User: The target is a bacterial protein containing DUF1814.

Target sequence: MLNFDDILSYYPKHLHVFKDNILKEYLQHKILDILFSTKYSNQLVFLGGTSIRIIHNSTRFSEDLDFDNSGLNQSDFLHLANNIQYRLSLEGYEVEIKNVIKTAAYHCYIKFPGLLYEQGLSGHKEEKILIQLDAEPQKYEYLPEKYFLNKFGIFRYLTVTPLPLLLAQKICACLCRKRTKGRDF

Starting minibinder: SEEEMEEIEKLADKVMKYVKEMMKQKMKKMLKKGKSKKDVKRMMKNIKKFAKEMMRLMRELLLEILERAV

Predicted starting complex, target first:
């Protein structure tokens, strides 16, 4: 576990004001490292806004960890969530998880009570960092790509969705919102 | 530059290929829900036209972003 000053050293100074976002992004990297170290990652592909942020250097911080799920069942997801909690606790983190299992979607809410307060980033002892992990059925056939994550002293190959599909999904989401607002969709 | 523009055009072509496939799937779902074929075709035509205009503008923005990225 890096101290917060070491984490900040990975960012240009003008971003150091965004301490909460930076700490959350570090924790996202930790969770990705754990997740892709397990056999459960064989059926998960990292995508969404945070994949664009981490892999393609988007200028905006992103909150959620989103995955296409090609075969994990409910039990596998629960075991993965417990493993993440356990592995983080071995590094000294206090971690709470809450899983929400829907027919087609699995959600894990990973909370770090007291971490912001301990780092001097919040005056409120009860304030929690929350990282949401979402796994949904893969809807489109594509060839996943490998990405070598190399930051914060983390070295891990990730399986990721290609950028053209990530952008297409963003475009289609925008187009669907216009149909919903203006017409019968 | 010219190489960057070519890469952006290749990316834009791949993106539009996926957009067309996603819109095709949405049209199929709307027909299953009982929407009239005429209404669905009209709506998809308008969306396709809007998507082309959006991609044209996006190519300009993507070029600007790539020139700013180091």
């Amino acid at each position: 576990m890096l101290n917060f000053d070491d984490i900040l050293s990975y960012y240009p100074k003008h971003l150091h004001v965004f301490k909460d976002n930076i700490l959350k992004e570090y924790l996202q990297h930790k969770i990705l490292d754990i997740l892709f170290s397990t056999k459960y990652s064989n059926q998960l592909v990292f995508l969404g806004g945070t994949s664009i942020r981490i892999i393609h250097n988007s200028t905006r911080f992103s909150e959620d960890l989103d995955f296409d799920n090609s075969g994990l069942n409910q039990s596998d997801f629960l075991h993965l969530a417990n493993n993440i909690q356990y592995r983080l606790s071995l590094e000294g983190y206090e971690v709470e998880i809450k899983n929400v299992i829907k027919t087609a979607a699995y959600h894990c809410y990973i909370k770090f009570p007291g971490l912001l307060y301990e780092q001097g980033l919040s005056g409120h002892k009860e304030e929690k960092i929350l990282i949401q992990l979402d796994a949904e059925p893969q809807k489109y056939e594509y060839l996943p790509e490998k990405y070598f994550l190399n930051k914060f002293g983390i070295f891990r190959y990730l399986t990721v969705t290609p950028l053209p599909l990530l952008l297409a999904q963003k475009i289609c989401a925008c187009l669907c919102r216009k149909r919903t607002k203006g017409r019968d969709f | 530059s010219e190489e960057e523009m070519e890469e952006i055009e290749k990316l834009a072509d791949k993106v539009m290929k996926y957009v067309k496939e996603m819109m095709k799937q949405k049209m199929k779902k709307m027909l299953k829900k009982g929407k009239s074929k005429k209404d669905v075709k009209r709506m998809m035509k308008n969306i396709k036209k809007f998507a082309k205009e959006m991609m044209r503008l996006m190519r300009e923005l993507l070029l600007e972003i790539l020139e700013r990225a180091v």

All effects on binding and all structures here are predictions, as none of these binders has been made or tested.

What does F50R do? The binder's Phe50, in helix 2, lies against target Leu175 and Lys178.

Expert: It is predicted to stabilize the complex greatly, and this candidate becomes the running best. Arg50 still touches Leu175 and hydrogen-bonds to the target backbone at Cys174 and Leu175. Arginine probably satisfies carbonyls exposed at the end of a target helix, which phenylalanine cannot do. The binder also shifts, bringing its Met54, Leu62 and Ile65 against target Phe185, Leu167 and His56, respectively.

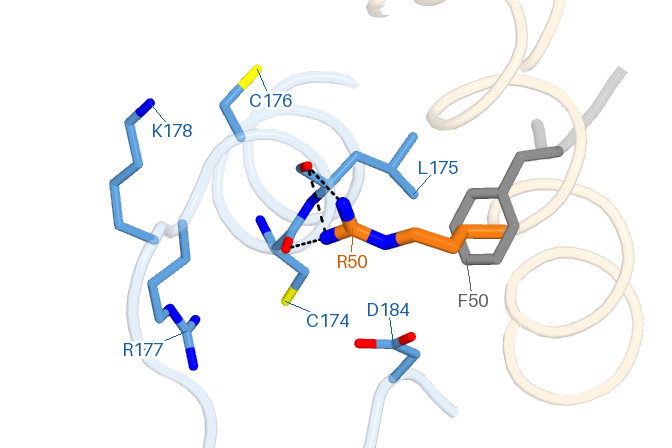
F50R, with the old side chain in gray, the new one in orange, and target residues including Cys174, Leu175 and Lys178 in blue. Throughout, dashed lines are the polar contacts of just the one model drawn; only those that persist from model to model count as bonds in the text.

User: What about Y18A with R68E? Tyr18 in helix 1 covers target Pro164, Leu165 and Ala168, while Arg68 in helix 2 hydrogen-bonds to the backbone of target Asn57.

Expert: The pair is expected to reduce affinity and is dropped. Ala18 hardly reaches the tyrosine's partners, and Glu68 touches Asn57 without the hydrogen bond. Uncovering the nonpolar patch is a plausible cost, though either mutation could contribute.

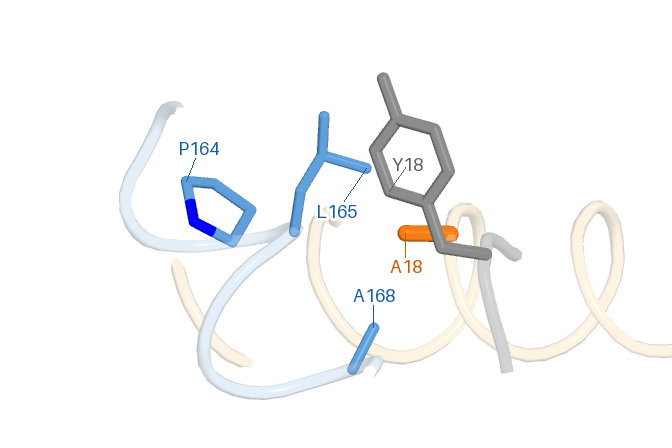
Y18A beside target Pro164, Leu165 and Ala168.

User: Leu57 in helix 2 rests on target Phe185. How does L57E fare?

Expert: It is predicted to be tolerated, with no real gain, so the running best keeps leucine. Glu57 contacts target Arg183 and Phe185 and hydrogen-bonds to the backbone of Asp184. Repulsion from that aspartate's negative charge may offset the new bond.

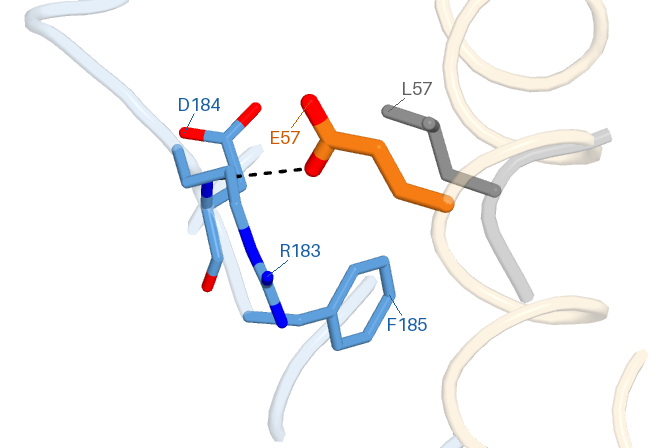
L57E with target Arg183, Asp184 and Phe185.

User: And M22F with L57A? Met22 in helix 1 sits among target Tyr140, Leu165, Ala168, Gln169 and Cys172, and binder Leu57 still meets Phe185.

Expert: Predicted affinity is about the same, and neither mutation is kept. Phe22 retains the methionine's partners except Gln169, while Ala57 has no consistent contact. Binder Glu21 gains a hydrogen bond to Tyr140. Both positions may be permissive, or gains and losses may cancel.

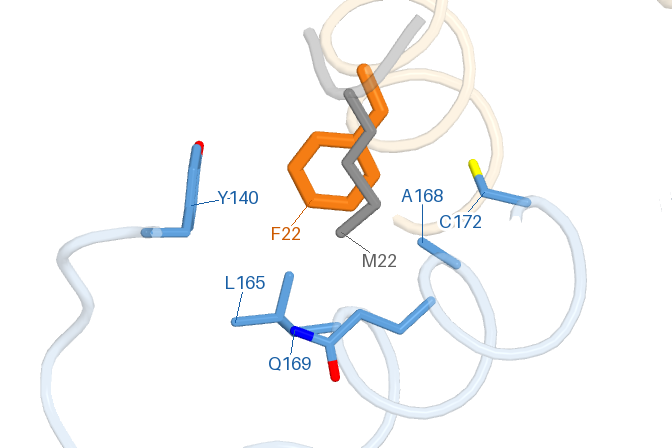
M22F among target Tyr140, Leu165, Ala168, Gln169 and Cys172.

User: Suppose that same Met22 changes through M22L, together with L61F. Leu61 in helix 2 only grazes target Leu167.

Expert: This is a predicted gain, and both mutations join the running best. Leu22 holds target Tyr140, Ala168, Gln169 and Cys172, while Phe61 reaches Ile52, Ser58, Leu167 and Phe185. Binder Tyr18 and Glu21 also engage Tyr140, the glutamate through a hydrogen bond. The ring at 61 probably fills a mostly nonpolar space that leucine leaves open, but its share of the gain is not isolated.

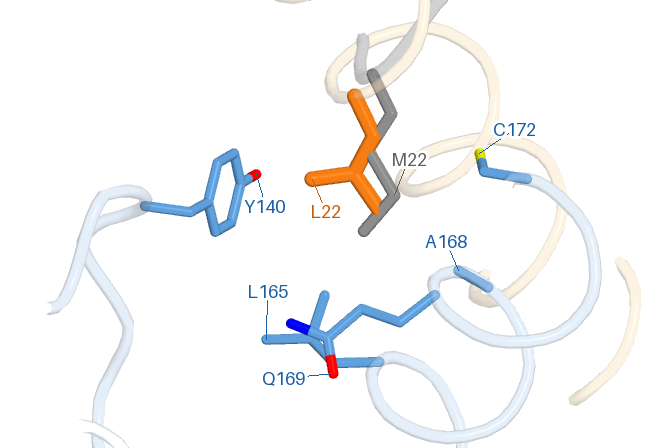
M22L with target residues including Tyr140, Ala168, Gln169 and Cys172.

User: What happens with V15T and K49E? Val15 in helix 1 touches target Pro164, Leu167 and Ala168, whereas Lys49 in helix 2 has no regular partner on the target.

Expert: The candidate is predicted to be tolerated but does not replace the running best. Thr15 keeps the same neighbors, likely because its branched shape resembles valine's, and Glu49 stays off the interface.

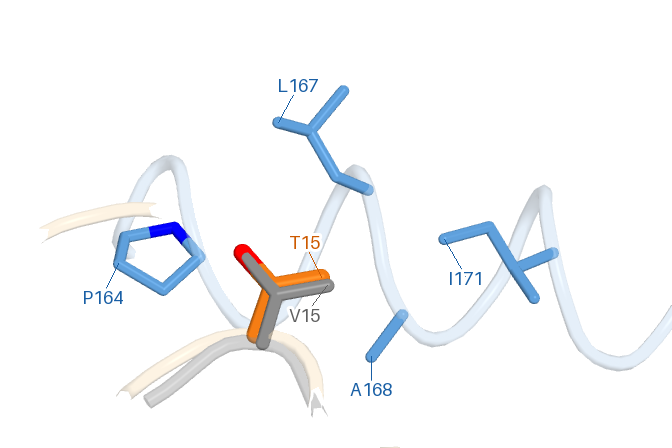
V15T near target Pro164, Leu167, Ala168 and Ile171.

User: How about Q25W with F61W? Gln25 in helix 1 leans on target Tyr140, and binder Phe61 spans target Ile52, Ser58, Leu167 and Phe185.

Expert: Together they are predicted to be damaging, so both are discarded. Trp25 contacts target Lys139 instead of Tyr140, and Trp61 merely brushes Ser58. Tryptophan may be too bulky for the space phenylalanine occupies, although the change at 25 could also matter.

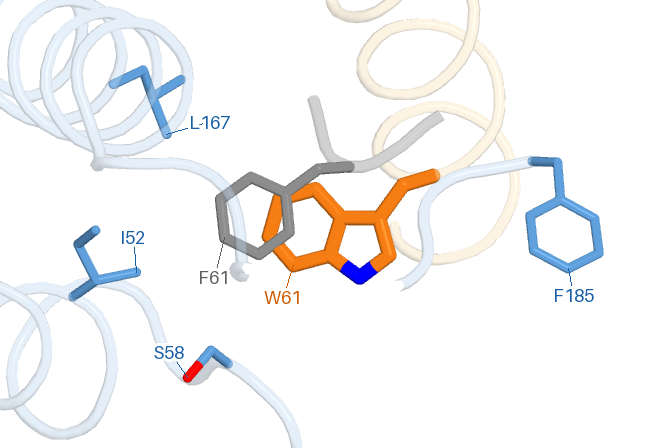
F61W with target Ile52, Ser58, Leu167 and Phe185.

User: What of Y18N with L57E? Binder Tyr18 now contacts target Tyr140, Pro164, Leu165 and Ala168, and binder Leu57 touches Phe185.

Expert: A loss is predicted, and the running best stands. Asn18 retains only Leu165, Glu57 finds no lasting contact this time, and binder Glu21 loses its bond to Tyr140. Since L57E alone is neutral in an earlier candidate, removing the broad aromatic surface at 18 is the likelier cause.

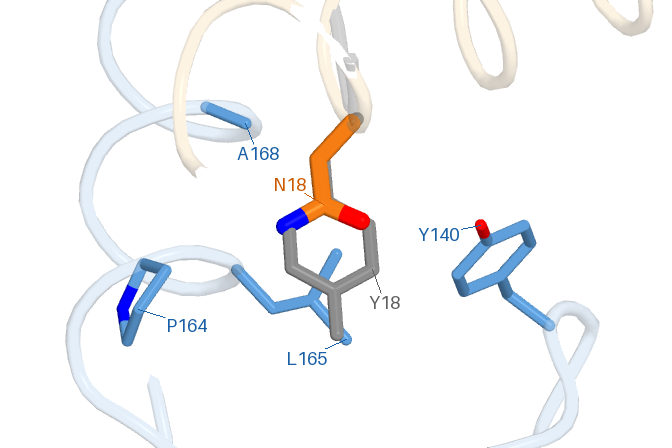
Y18N beside target Tyr140, Pro164, Leu165 and Ala168.

User: Binder Arg68 lies against target Asn57 and bonds to its backbone. What does R68S do?

Expert: Affinity is expected to stay much the same, and Arg68 is retained. Ser68 makes only glancing contact with Asn57, suggesting that the hydrogen bond near the binder's end contributes little.

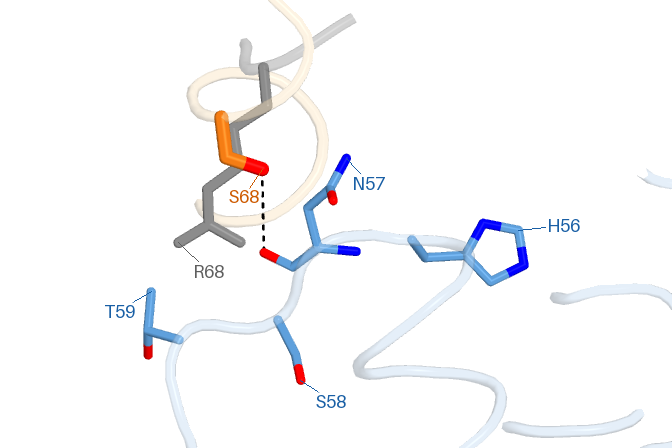
R68S near target His56, Asn57, Ser58 and Thr59.

User: Consider Y18D with R50Q. Binder Tyr18 covers its patch around target Leu165. In the running best, Arg50 bonds to the backbone of target Cys174 and Leu175 and to Thr180, and touches Leu175 and Arg179.

Expert: This pair is predicted to destabilize the complex severely and is rejected. Asp18 touches Leu165 and bonds to its backbone but gives up the rest of the patch. Gln50 only skims Leu175 and Thr180, and binder Glu21 loses its bond to Tyr140. Glutamine probably lacks the reach and positive charge that suit the helix end, though both mutations may share the blame.

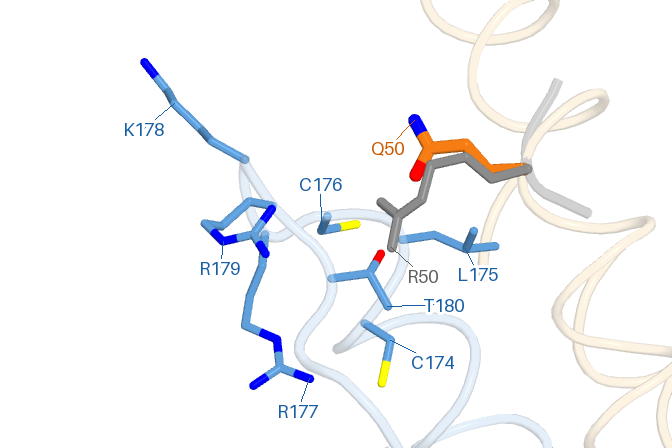
R50Q along the target stretch from Cys174 to Thr180.

User: And L22V with R50L? Binder Leu22 meets target Tyr140, Ala168, Gln169 and Cys172, and Arg50 has the contacts just described.

Expert: The predicted loss is large, and neither mutation carries forward. Val22 reaches only Tyr140 and Cys172, and Leu50 scarcely meets target Leu175. Binder Tyr18 also loses Tyr140 and Ala168. Leucine's side chain cannot form arginine's hydrogen bonds, and valine may be too short for its site, so both helices plausibly suffer.

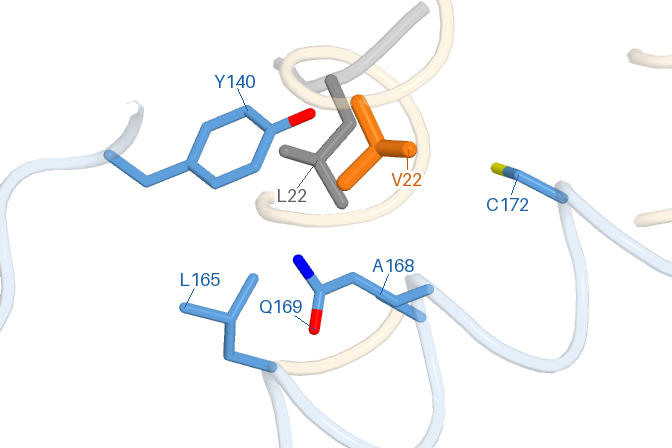
L22V among target Tyr140, Leu165, Ala168, Gln169 and Cys172.

User: What about L57E with M58L? In helix 2, Leu57 touches target Phe185, and Met58 contacts target Leu167, Ile171 and Phe185.

Expert: The combination is predicted to be advantageous and becomes the running best. Leu58 keeps the methionine's partners. Glu57 lies along target Arg183, Asp184 and Phe185, bonding to the backbone of Asp184 and Phe185 despite the nearby negative charge. Binder Glu64 gains a salt bridge with Arg183. Leu58 may help seat the helix against this loop, but it is never tried alone, and the binder has changed elsewhere since the lone L57E candidate.

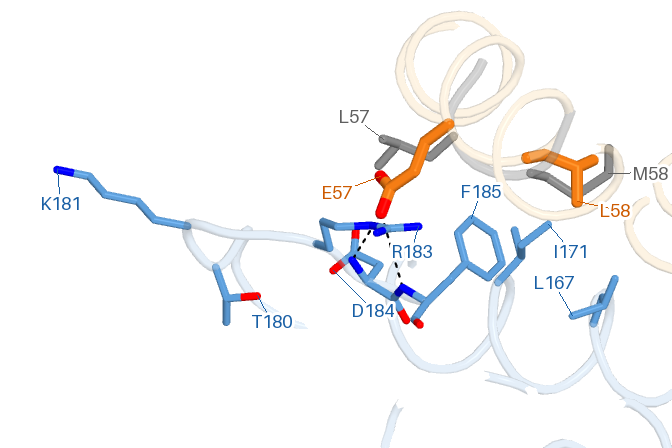
M58L and L57E with target residues including Leu167, Ile171, Arg183, Asp184 and Phe185.

User: Binder Gln25 rests against target Tyr140. How does Q25M compare?

Expert: It is predicted to be neutral, so glutamine stays. Met25 also rests on Tyr140, which suggests that this contact does not depend on the amide group.

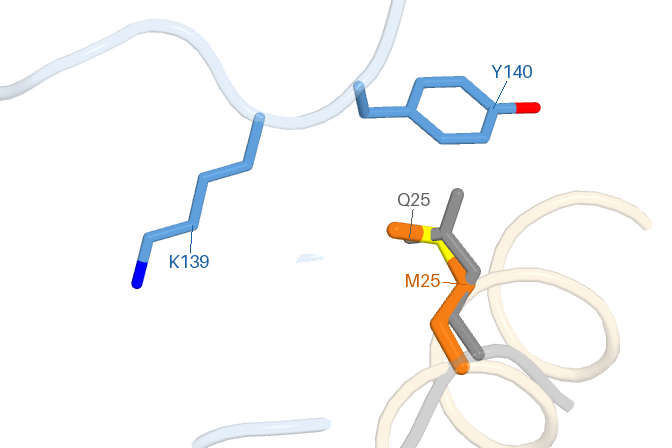
Q25M beside target Lys139 and Tyr140.

User: What about V15T with M55F? Binder Val15 touches target Pro164, Leu167 and Ala168, while Met55 in helix 2 makes no persistent target contact.

Expert: This candidate is expected to reduce affinity and is set aside. Thr15 keeps Leu167 and Ala168 but loses Pro164, and Phe55 does not engage the target. With V15T tolerated in another pairing, the contacts do not clearly explain the loss.

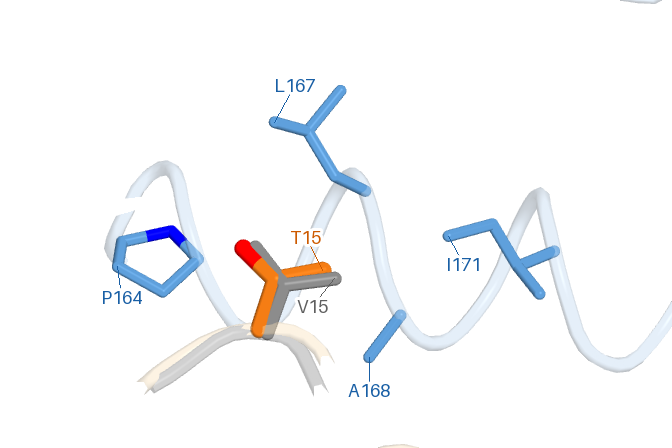
V15T with target Pro164, Leu167, Ala168 and Ile171.

User: How do L22M and R50W fare together? Binder Leu22 contacts target Tyr140, Ala168, Gln169 and Cys172, while binder Arg50 touches target Leu175 and now bonds to the backbone of Cys174, Leu175 and Arg177.

Expert: They are predicted to be highly damaging, leaving the running best unchanged. Met22 keeps leucine's partners and adds target Leu165, but binder Tyr18 and Glu21 lose contact with Tyr140. Trp50 lies against target Leu175 and Lys178, like the original phenylalanine, without the backbone hydrogen bonds. Losing those bonds is probably the main cost, since Met22 is present in an earlier running best, though this candidate does not separate the two effects.

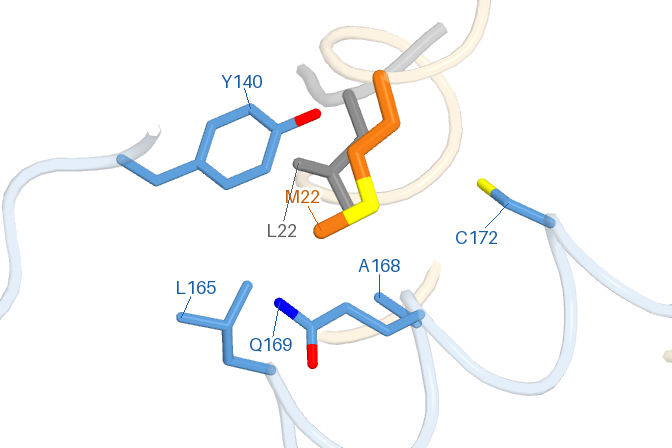
L22M among target Tyr140, Leu165, Ala168, Gln169 and Cys172.

User: Which design is best overall?

Expert: It is the one carrying M22L, F50R, L57E, M58L and L61F, a large predicted gain over the start, with a confidently modelled interface.

Final sequence: SEEEMEEIEKLADKVMKYVKELMKQKMKKMLKKGKSKKDVKRMMKNIKKRAKEMMRELREFLLEILERAV

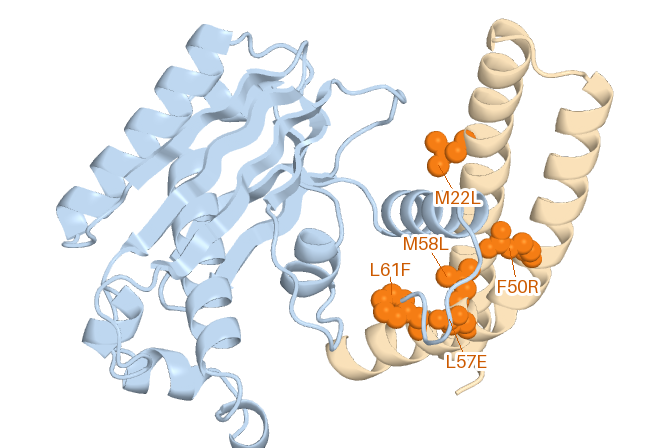
The whole final complex, with the target in pale blue, the binder in pale orange and side chains that differ from the start as orange spheres.

User: What does this target want from a binder?

Expert: Above all, the predictions favor arginine at binder position 50, bonding to the target backbone at Cys174, Leu175 and, in the final design, Arg177. They also favor nonpolar coverage of the target helix running from Leu163 to Cys176, with tyrosine at binder position 18, leucine or a similarly substantial hydrophobic residue at 22, leucine at 58 and phenylalanine at 61. Alongside Leu58, binder Glu57 and Glu64 suit the target loop from Arg183 to Phe185. Apart from Arg50, these preferences rest on paired mutations or modelled contacts.

Positions 25 and 68 appear more forgiving, accepting methionine and serine, respectively. The predictions disfavor candidates that lack Arg50, shrink Tyr18, shorten 22 to valine or put tryptophan at both 25 and 61.